The starting design is a 75-residue minibinder against an Ecp2 effector domain-containing protein from the sordariomyceta fungi. All structures and binding effects described here come from calculation rather than experiment.

Target sequence: MHFKLLSIMALAGFAAAAPSSPQAFKDLPDGPYKGVNNADGSSTVTNLETGQSFDFKAPAPAPAKRSIEKRFTDCWGYELDHSGVDEAVTSLKNWAGTGQDWSSQGTPSYFGYNARGVYVYYCINAPNSAGNIDVQDINYALGQMDAVCKRYEASYFRWEGSVEIIGNARSGTAVCRG

Starting binder: EEEDENLTPAERLNRRRREKLRKIMEKIIKKLGGSFKSKLKSDPVLQMLYNKSKKPGASESQFKKYLKEFLEENQ

Backbone model:
Amino acid sequence: MHFKLLSIMALAGFAAAAPSSPQAFKDLPDGPYKGVNNADGSSTVTNLETGQSFDFKAPAPAPAKRSIEKRFTDCWGYELDHSGVDEAVTSLKNWAGTGQDWSSQGTPSYFGYNARGVYVYYCINAPNSAGNIDVQDINYALGQMDAVCKRYEASYFRWEGSVEIIGNARSGTAVCRG
Amino acid sequence: EEEDENLTPAERLNRRRREKLRKIMEKIIKKLGGSFKSKLKSDPVLQMLYNKSKKPGASESQFKKYLKEFLEENQ
């Protein structure tokens, strides 16, 4: 029942009717943002506190060197603002709690926190899919990222055989691209 | 397929938890048979179970919650 209520997509349907001009995601206020990647290569993010939506197109970041032994973790090769990471991670964990549902519709969908130019997020990396994330899952993913990448390096971890990803990146980075 | 001697106690516990959930998921897949793939595409509760079964150390209480919901939906 609760999962189906989240699947009603009322939250996803709250994308603001009066979107701002396209902007780099990095210029947006701190806070919670949901996002989807559109078929035309753009992304739409929505601030869940204000309901405001913004569209942007950002090039995919160049991948850093990867360890073949750690195929489920990718490192982007640049350092993030440390306080931004710590704040956004704390916020994502508070949101996830003991279990938080998230789903995608026609395209991959994600939710995360923007803090000081850092975006820390949970991604459903497939259309028409659903997942559940808790603090234990986030800690596991962050541990995998720290084992493979430098601490505070932009990176993501994906669970083998699942559509779920935890990542951090500079705000405005194209994430959750399927 | 992994050797237990190479894992920390926490990693070993997480592996056991994942194996438990994976085994339950395999039983569901066998019971659904040929309808599994189509039902997975259309049933968010089944998707939750499947995806949760893929995460090491996943919460058993959240999995059991969705398992109960799934079984009630499919009587």
């Amino acid at each position: 029942m609760h999962f189906k209520l989240l699947s009603i997509m009322a939250l996803a349907g709250f994308a603001a009717a009066a979107p701002s001009s396209p902007q780099a995601f990095k210029d947006l206020p701190d806070g919670p943002y949901k996002g989807v990647n559109n078929a035309d290569g753009s992304s739409t993010v929505t601030n869940l506190e204000t309901g405001q939506s913004f569209d942007f197109k950002a090039p995919a970041p160049a991948p850093a060197k990867r360890s073949i032994e750690k195929r489920f973790t990718d490192c982007w090769g640049y350092e993030l603002d440390h306080s931004g990471v710590d704040e956004a991670v704390t916020s994502l964990k508070n949101w996830a709690g003991t279990g938080q549902d998230w789903s995608s519709q026609g395209t991959p969908s994600y939710f995360g926190y923007n803090a000081r130019g850092v975006y820390v997020y949970y991604c459903i990396n497939a259309p028409n899919s659903a997942g559940n994330i808790d603090v234990q899952d986030i800690n596991y993913a962050l541990g995998q990222m720290d084992a493979v990448c430098k601490r505070y390096e932009a990176s993501y971890f994906r669970w083998e055989g699942s559509v779920e990803i935890i990542g951090n990146a500079r705000s405005g980075t194209a994430v959750c691209r399927g | 397929e992994e050797e237990d001697e190479n894992l920390t106690p926490a990693e070993r516990l997480n592996r056991r938890r994942r194996e438990k959930l994976r085994k339950i998921m395999e039983k569901i897949i066998k019971k659904l048979g040929g309808s599994f793939k189509s039902k997975l595409k259309s049933d968010p509760v089944l998707q939750m179970l499947y995806n949760k079964s893929k995460k090491p150390g996943a919460s058993e209480s959240q999995f059991k919650k969705y398992l109960k919901e799934f079984l009630e939906e499919n009587q």

The binder lays its third helix, bearing Q47, M48, N51 and K52, along the target strand S129 to N132, while K54 rests on a nearby target loop. In the binder loop that follows, K55 reaches the target's acidic D137 and E164, and P56 sits against the target's Y140. The fourth helix adds Q62 and Y66 near the target's G99, D101 and N132.

Each mutant is compared with its parent, the best design so far. In the text, residues numbered above 75 belong to the target and the rest to the binder.

## Mutant 1: K55R

Problem: K55R keeps a positive charge in the binder's loop. Can arginine stand in for lysine?

Solution: The mutation is predicted to be highly damaging, and the parent stays. K55 forms salt bridges with D137 and E164, packs against W159 and hydrogen bonds to the backbone of N132. With arginine, the binder cannot be placed reliably. Charge alone seems insufficient: the broad, flat guanidinium group may not fit where lysine's compact tip does.

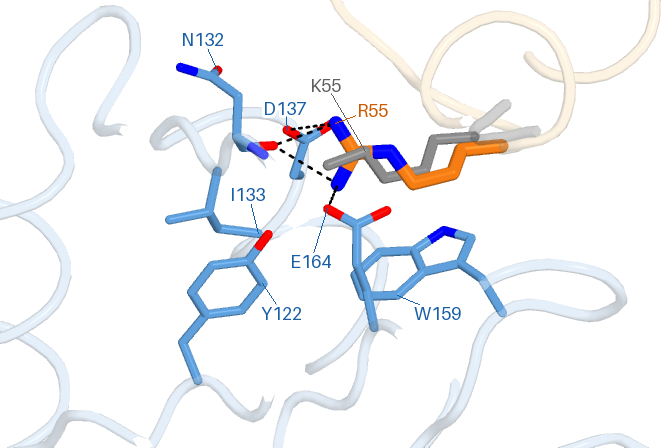
K55R near the target's N132, D137, W159 and E164, with the old side chain gray, the new one orange and target residues blue. In every panel, a dashed line is a polar contact in that particular model; the description keeps to bonds found in a majority of the models.

## Mutant 2: M48I

Problem: What follows when M48I puts a shorter, branched side chain in the third helix?

Solution: The modelled interaction gets stronger, and M48I is carried forward. Methionine lay against D101, A130 and G131, whereas isoleucine touches just A130 and G131. Nearby, K52 gains packing against N132 while Y66 loses it. Glycine leaves the strand's backbone exposed, and a compact, less flexible hydrophobic group may cover it more neatly.

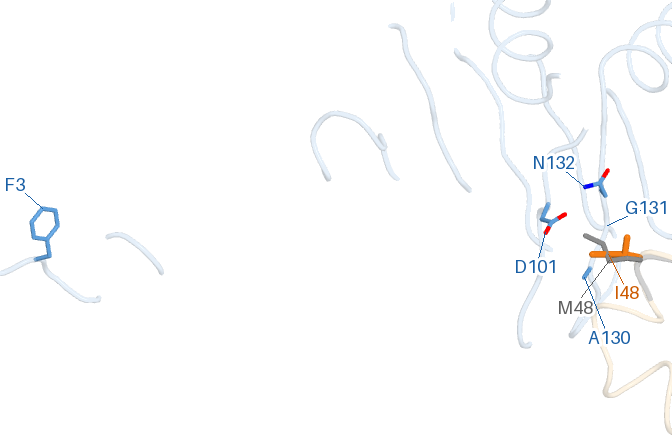
M48I beside the target's D101, A130, G131 and N132.

## Mutant 3: K55H

Problem: K55H offers a ring in place of the loop's lysine. How does it fare?

Solution: This mutant is expected to be a weaker binder and is set aside. Histidine still packs against D137, W159 and E164, but hydrogen bonds replace the salt bridges, and the bond to the N132 backbone disappears. Histidine is short and mostly neutral. Taken with arginine, it suggests that the site needs both lysine's charge and its shape.

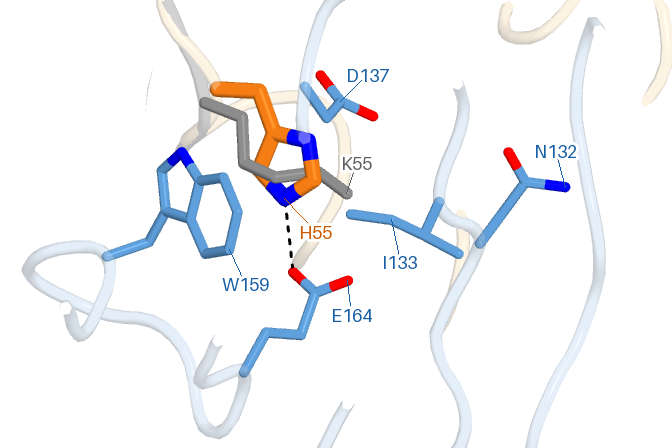
K55H among the target's N132, D137, W159 and E164.

## Mutant 4: K54H

Problem: Does the same exchange matter one position earlier, as K54H?

Solution: It is predicted to be harmless but no improvement, so K54 remains. Both side chains rest on G161 and S162, and Y66 regains its packing against N132 in the mutant. K54 has no salt bridge to lose, which may explain the tolerance.

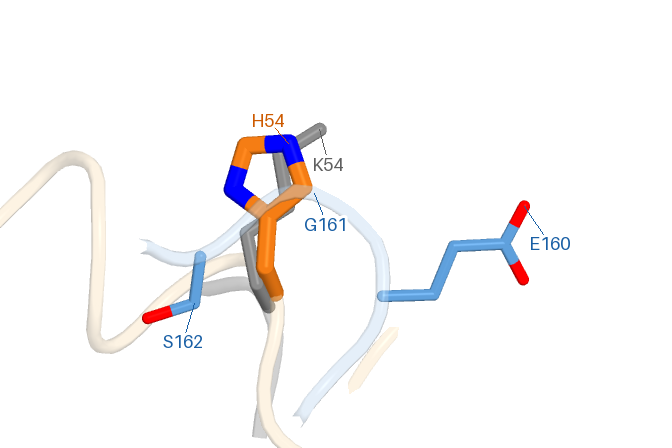
K54H next to the target's E160, G161 and S162.

## Mutant 5: G57Y and Y66N

Problem: G57Y adds an aromatic ring to the loop, and Y66N removes one from the fourth helix. What is the net effect?

Solution: The pair is expected to reduce affinity sharply and is dropped. G57 hydrogen bonded to Q136 through its backbone, while Y57 only grazes Q136 and D137. N66 loses tyrosine's hydrogen bond to D101 and makes no lasting contact, and K55 stops packing against E164. Either mutation, or both, could be responsible.

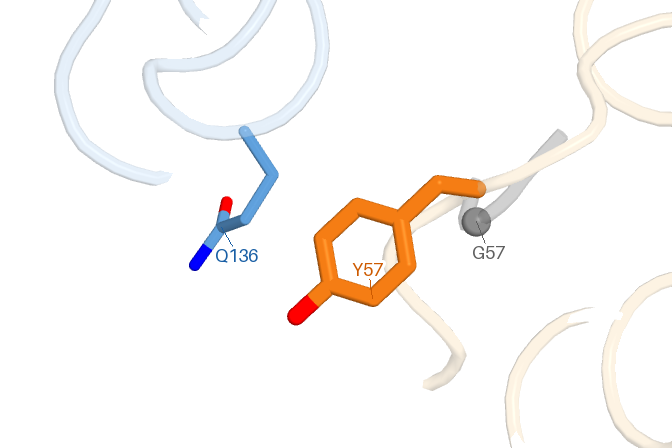
G57Y beside the target's Q136.

## Mutant 6: Q62Y and Y66F

Problem: Q62Y and Y66F together shift a tyrosine one turn along the fourth helix. Is that an even trade?

Solution: The modelled interaction gets weaker, leaving the parent in place. Q62 only brushed the target, whereas Y62 packs against G99 and N132 and hydrogen bonds to D101. F66, lacking a hydroxyl, loses its own bond to D101 and hardly meets the surface. That bond may be better made from position 66, though the two effects cannot be separated.

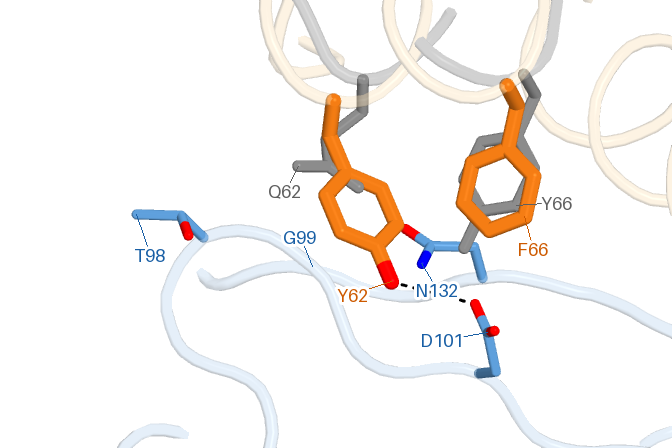
Q62Y and Y66F with the target's T98, G99, D101 and N132.

## Mutant 7: R17H

Problem: What does R17H, in the first helix, do?

Solution: It is predicted to be tolerated, without benefit, and is not kept. R17 only skims Q136, and histidine has no persistent contact. There was probably little to lose at this fringe position.

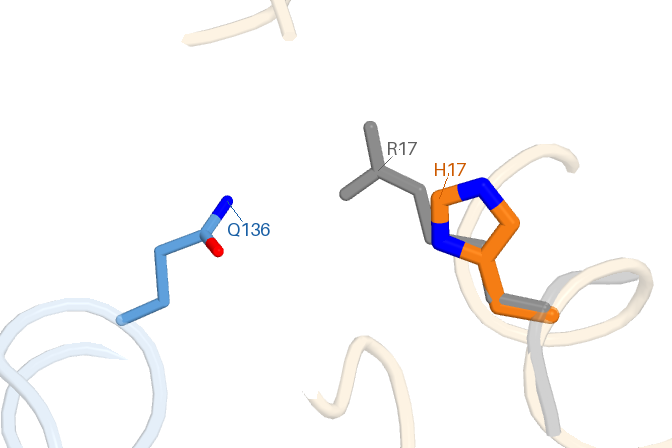
R17H near the target's Q136.

## Mutant 8: K55R

Problem: K55R returns, now on a parent carrying M48I. Does the background change the answer?

Solution: Again it is predicted to be very harmful, and lysine stays. The parent's bonds to D137, E164 and the N132 backbone give way to a complex with no dependable arrangement. The repeat supports the idea that this site is selective about shape.

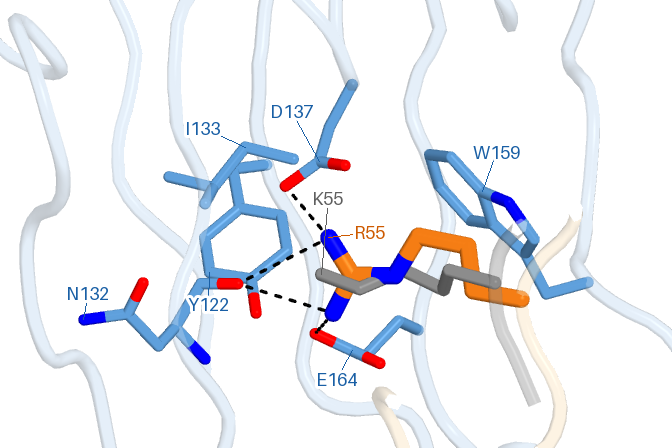
K55R on this parent, with the target's N132, D137, W159 and E164.

## Mutant 9: I48Y

Problem: How does the third helix respond to a larger side chain, through I48Y?

Solution: The mutant is expected to be a far weaker binder, so I48 is retained. Isoleucine sat against A130 and G131, but tyrosine yields no trustworthy binding position. The space appears to admit methionine and suit isoleucine, while being too tight for a rigid ring.

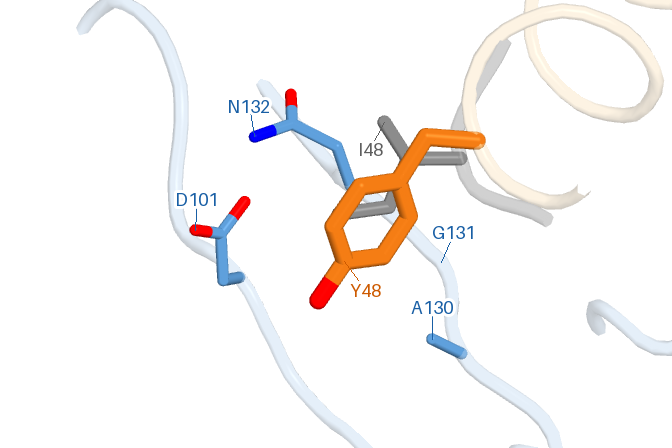
I48Y facing the target's D101, A130, G131 and N132.

## Mutant 10: Q47L

Problem: Q47L turns a polar residue of the third helix hydrophobic. What is the result?

Solution: The change is predicted to be severely damaging and is discarded. Q47 packs against S129 and hydrogen bonds to the backbone of N128 and A130. With leucine, the binder's placement becomes uncertain. Its forked side chain may crowd backbone groups to which it can offer no hydrogen bond.

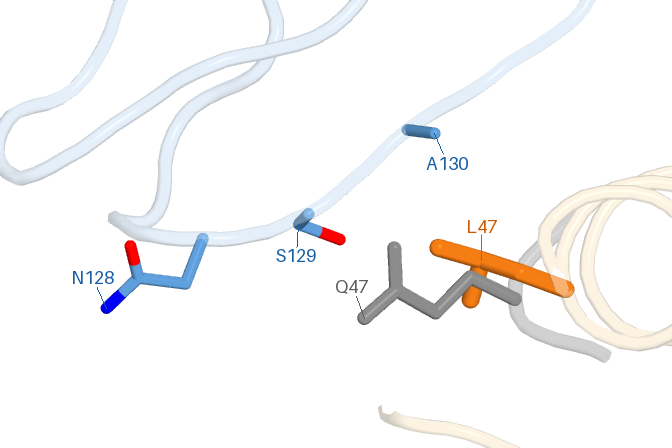
Q47L alongside the target's N128, S129 and A130.

## Mutant 11: P56L

Problem: Can leucine replace the loop's proline, as in P56L?

Solution: The modelled interaction gets much weaker, and P56 stays. Proline stacks against Y140, while the leucine mutant has no convincing docked form. Because proline also restrains the backbone, it may hold the loop in the shape that presents K55.

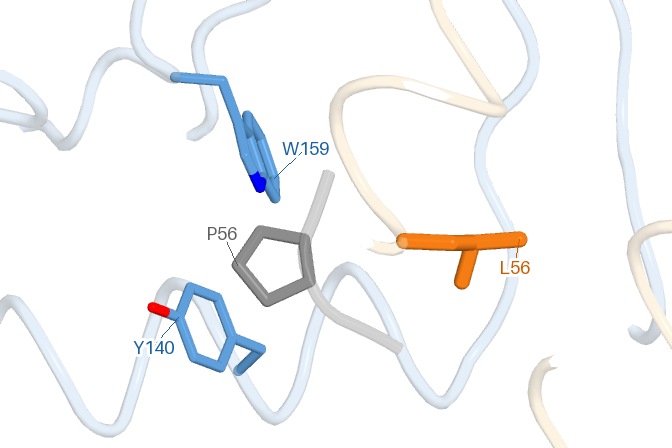
P56L near the target's Y140 and W159.

## Mutant 12: S59P

Problem: What happens when S59P adds a proline later in that loop?

Solution: It is expected to reduce affinity and is not adopted. Serine and proline both make only glancing contact with D134, so the contacts do not explain the loss. An altered loop backbone is one possibility.

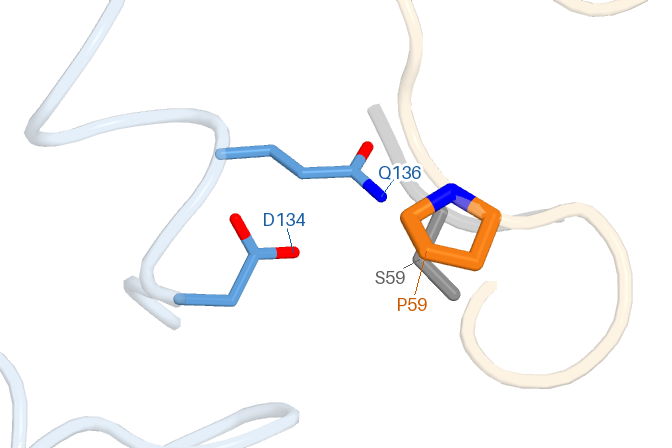
S59P close to the target's D134 and Q136.

## Mutant 13: K52A

Problem: K52A trims a lysine in the third helix to a methyl group. How is binding affected?

Solution: The mutation is predicted to be harmful, so the parent stands. K52 hydrogen bonds to N132 and packs against it. Alanine does neither and merely brushes E164, although Q47 gains packing against A130. Engaging N132 from here probably takes a long polar side chain.

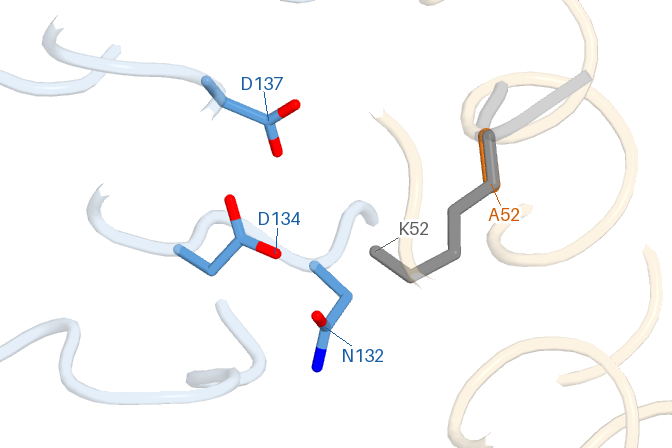
K52A with the target's N132, D134 and D137.

## Mutant 14: N51S

Problem: N51S keeps a polar group in the third helix but shortens it. Does length matter?

Solution: A weaker binder is expected, and N51 is kept. Asparagine hydrogen bonds to the A130 backbone and to S162, linking the target's strand and loop. Serine bonds instead to the N132 backbone and E164. Those partners already serve K55, so the new bonds may be worth less than the old.

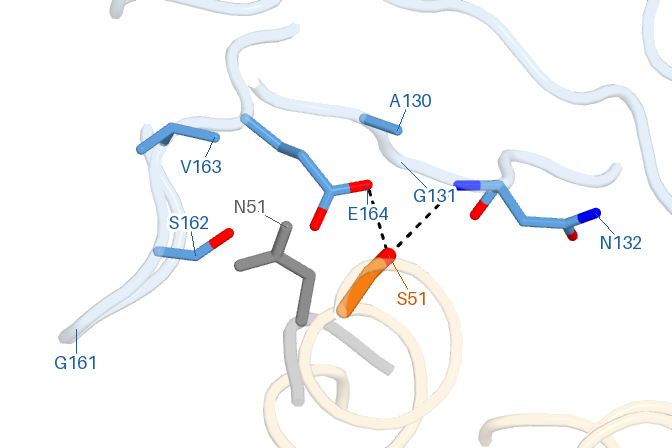
N51S among the target's A130, N132, S162 and E164.

## Mutant 15: G57D

Problem: What comes of putting a negative charge in the loop with G57D?

Solution: It is predicted to be advantageous, and this mutant becomes the parent. D57 preserves the backbone hydrogen bond to Q136, packs against D137, Y140 and W159, and hydrogen bonds to W159. Elsewhere, Y66 regains packing against N132 and K54 loses it against S162. The new contacts apparently outweigh repulsion from D137, which the neighbouring K55 may soften.

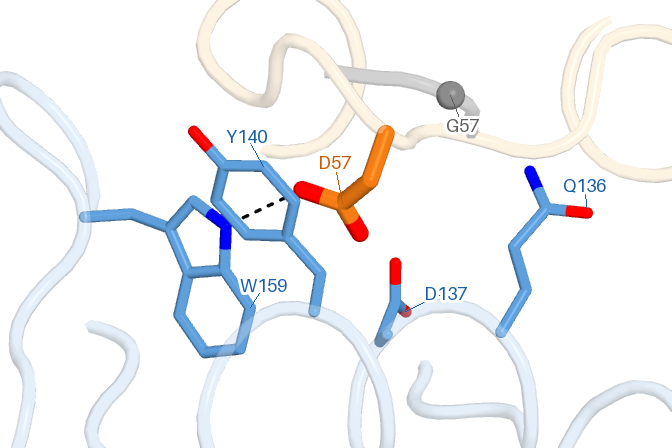
G57D beside the target's Q136, D137, Y140 and W159.

## Mutant 16: L21R and Q47A

Problem: L21R adds a charge to the first helix, while Q47A shrinks a residue in the third. How does the pair do?

Solution: Together they are expected to enhance affinity, and both are carried forward. Position 21 has no stable target contact before or after. A47 gives up glutamine's hydrogen bonds but packs against S129 and A130, while K52 gains a bond to the N132 backbone and K54 again rests on S162. Alanine may let the helix settle closer where leucine could not, but neither mutation was tested alone.

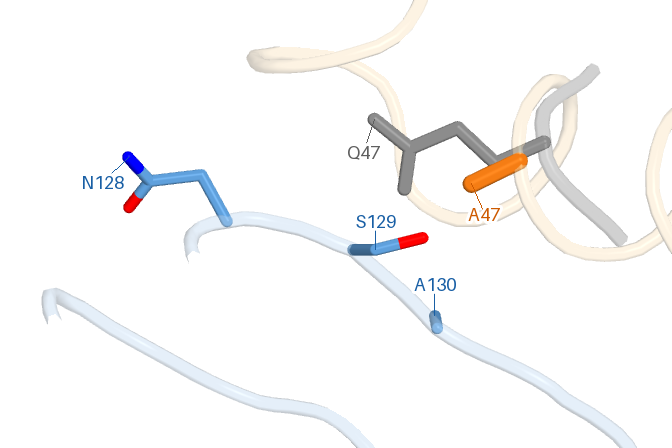
Q47A against the target's N128, S129 and A130.

## Mutant 17: K41S and D57G

Problem: K41S shortens a lysine in the second helix, and D57G restores the loop's glycine. What is their joint effect?

Solution: The modelled interaction gets weaker, and neither is kept. K41 packed against N128, which serine scarcely reaches. G57 retains the backbone bond to Q136 but loses the contacts with Y140 and W159. Mutant 15 suggests that removing aspartate contributes, while the share due to K41S is unknown.

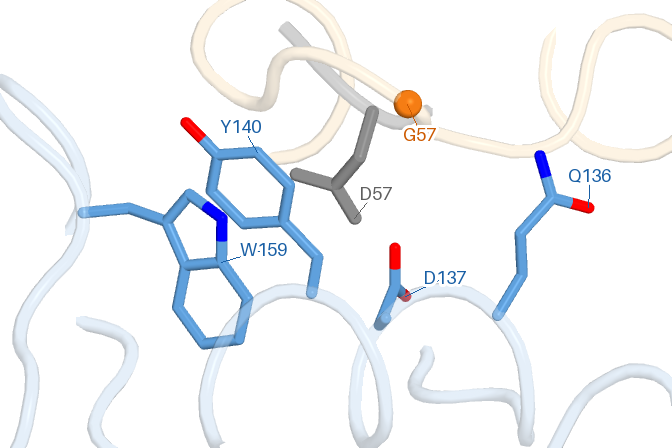
D57G with the target's Q136, D137, Y140 and W159.

## What this target wants

The best design is mutant 16, carrying L21R, Q47A, M48I and G57D. It is predicted to bind far more strongly than the starting design, through a confidently modelled interface.

Final binder: EEEDENLTPAERLNRRRREKRRKIMEKIIKKLGGSFKSKLKSDPVLAILYNKSKKPDASESQFKKYLKEFLEENQ

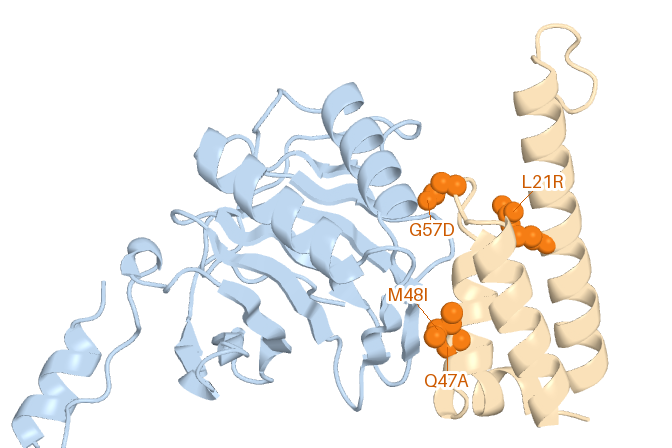
The whole final complex, with the target pale blue, the binder pale orange and side chains that differ from the start as orange spheres.

The predictions favor a helix fitted closely to the target strand S129 to N132. It does best with compact isoleucine at binder position 48 and, at least alongside R21, alanine at 47. Asparagine at 51 and lysine at 52 supply hydrogen bonds to the strand.

In the binder's loop, the predictions favor lysine at 55 for the target's D137 and E164, proline at 56 against Y140, and aspartate at 57 to bond with W159. Tyrosine at 66, bonding to D101 and N132, looks worth keeping, though it was only changed in pairs. Positions 17 and 54 accept histidine without gain.

The predictions argue against leucine at 47 or 56, tyrosine at 48, shortening 51 or 52, and proline at 59. They also disfavor histidine and especially arginine at 55, where a matching charge does not appear to make up for a different shape.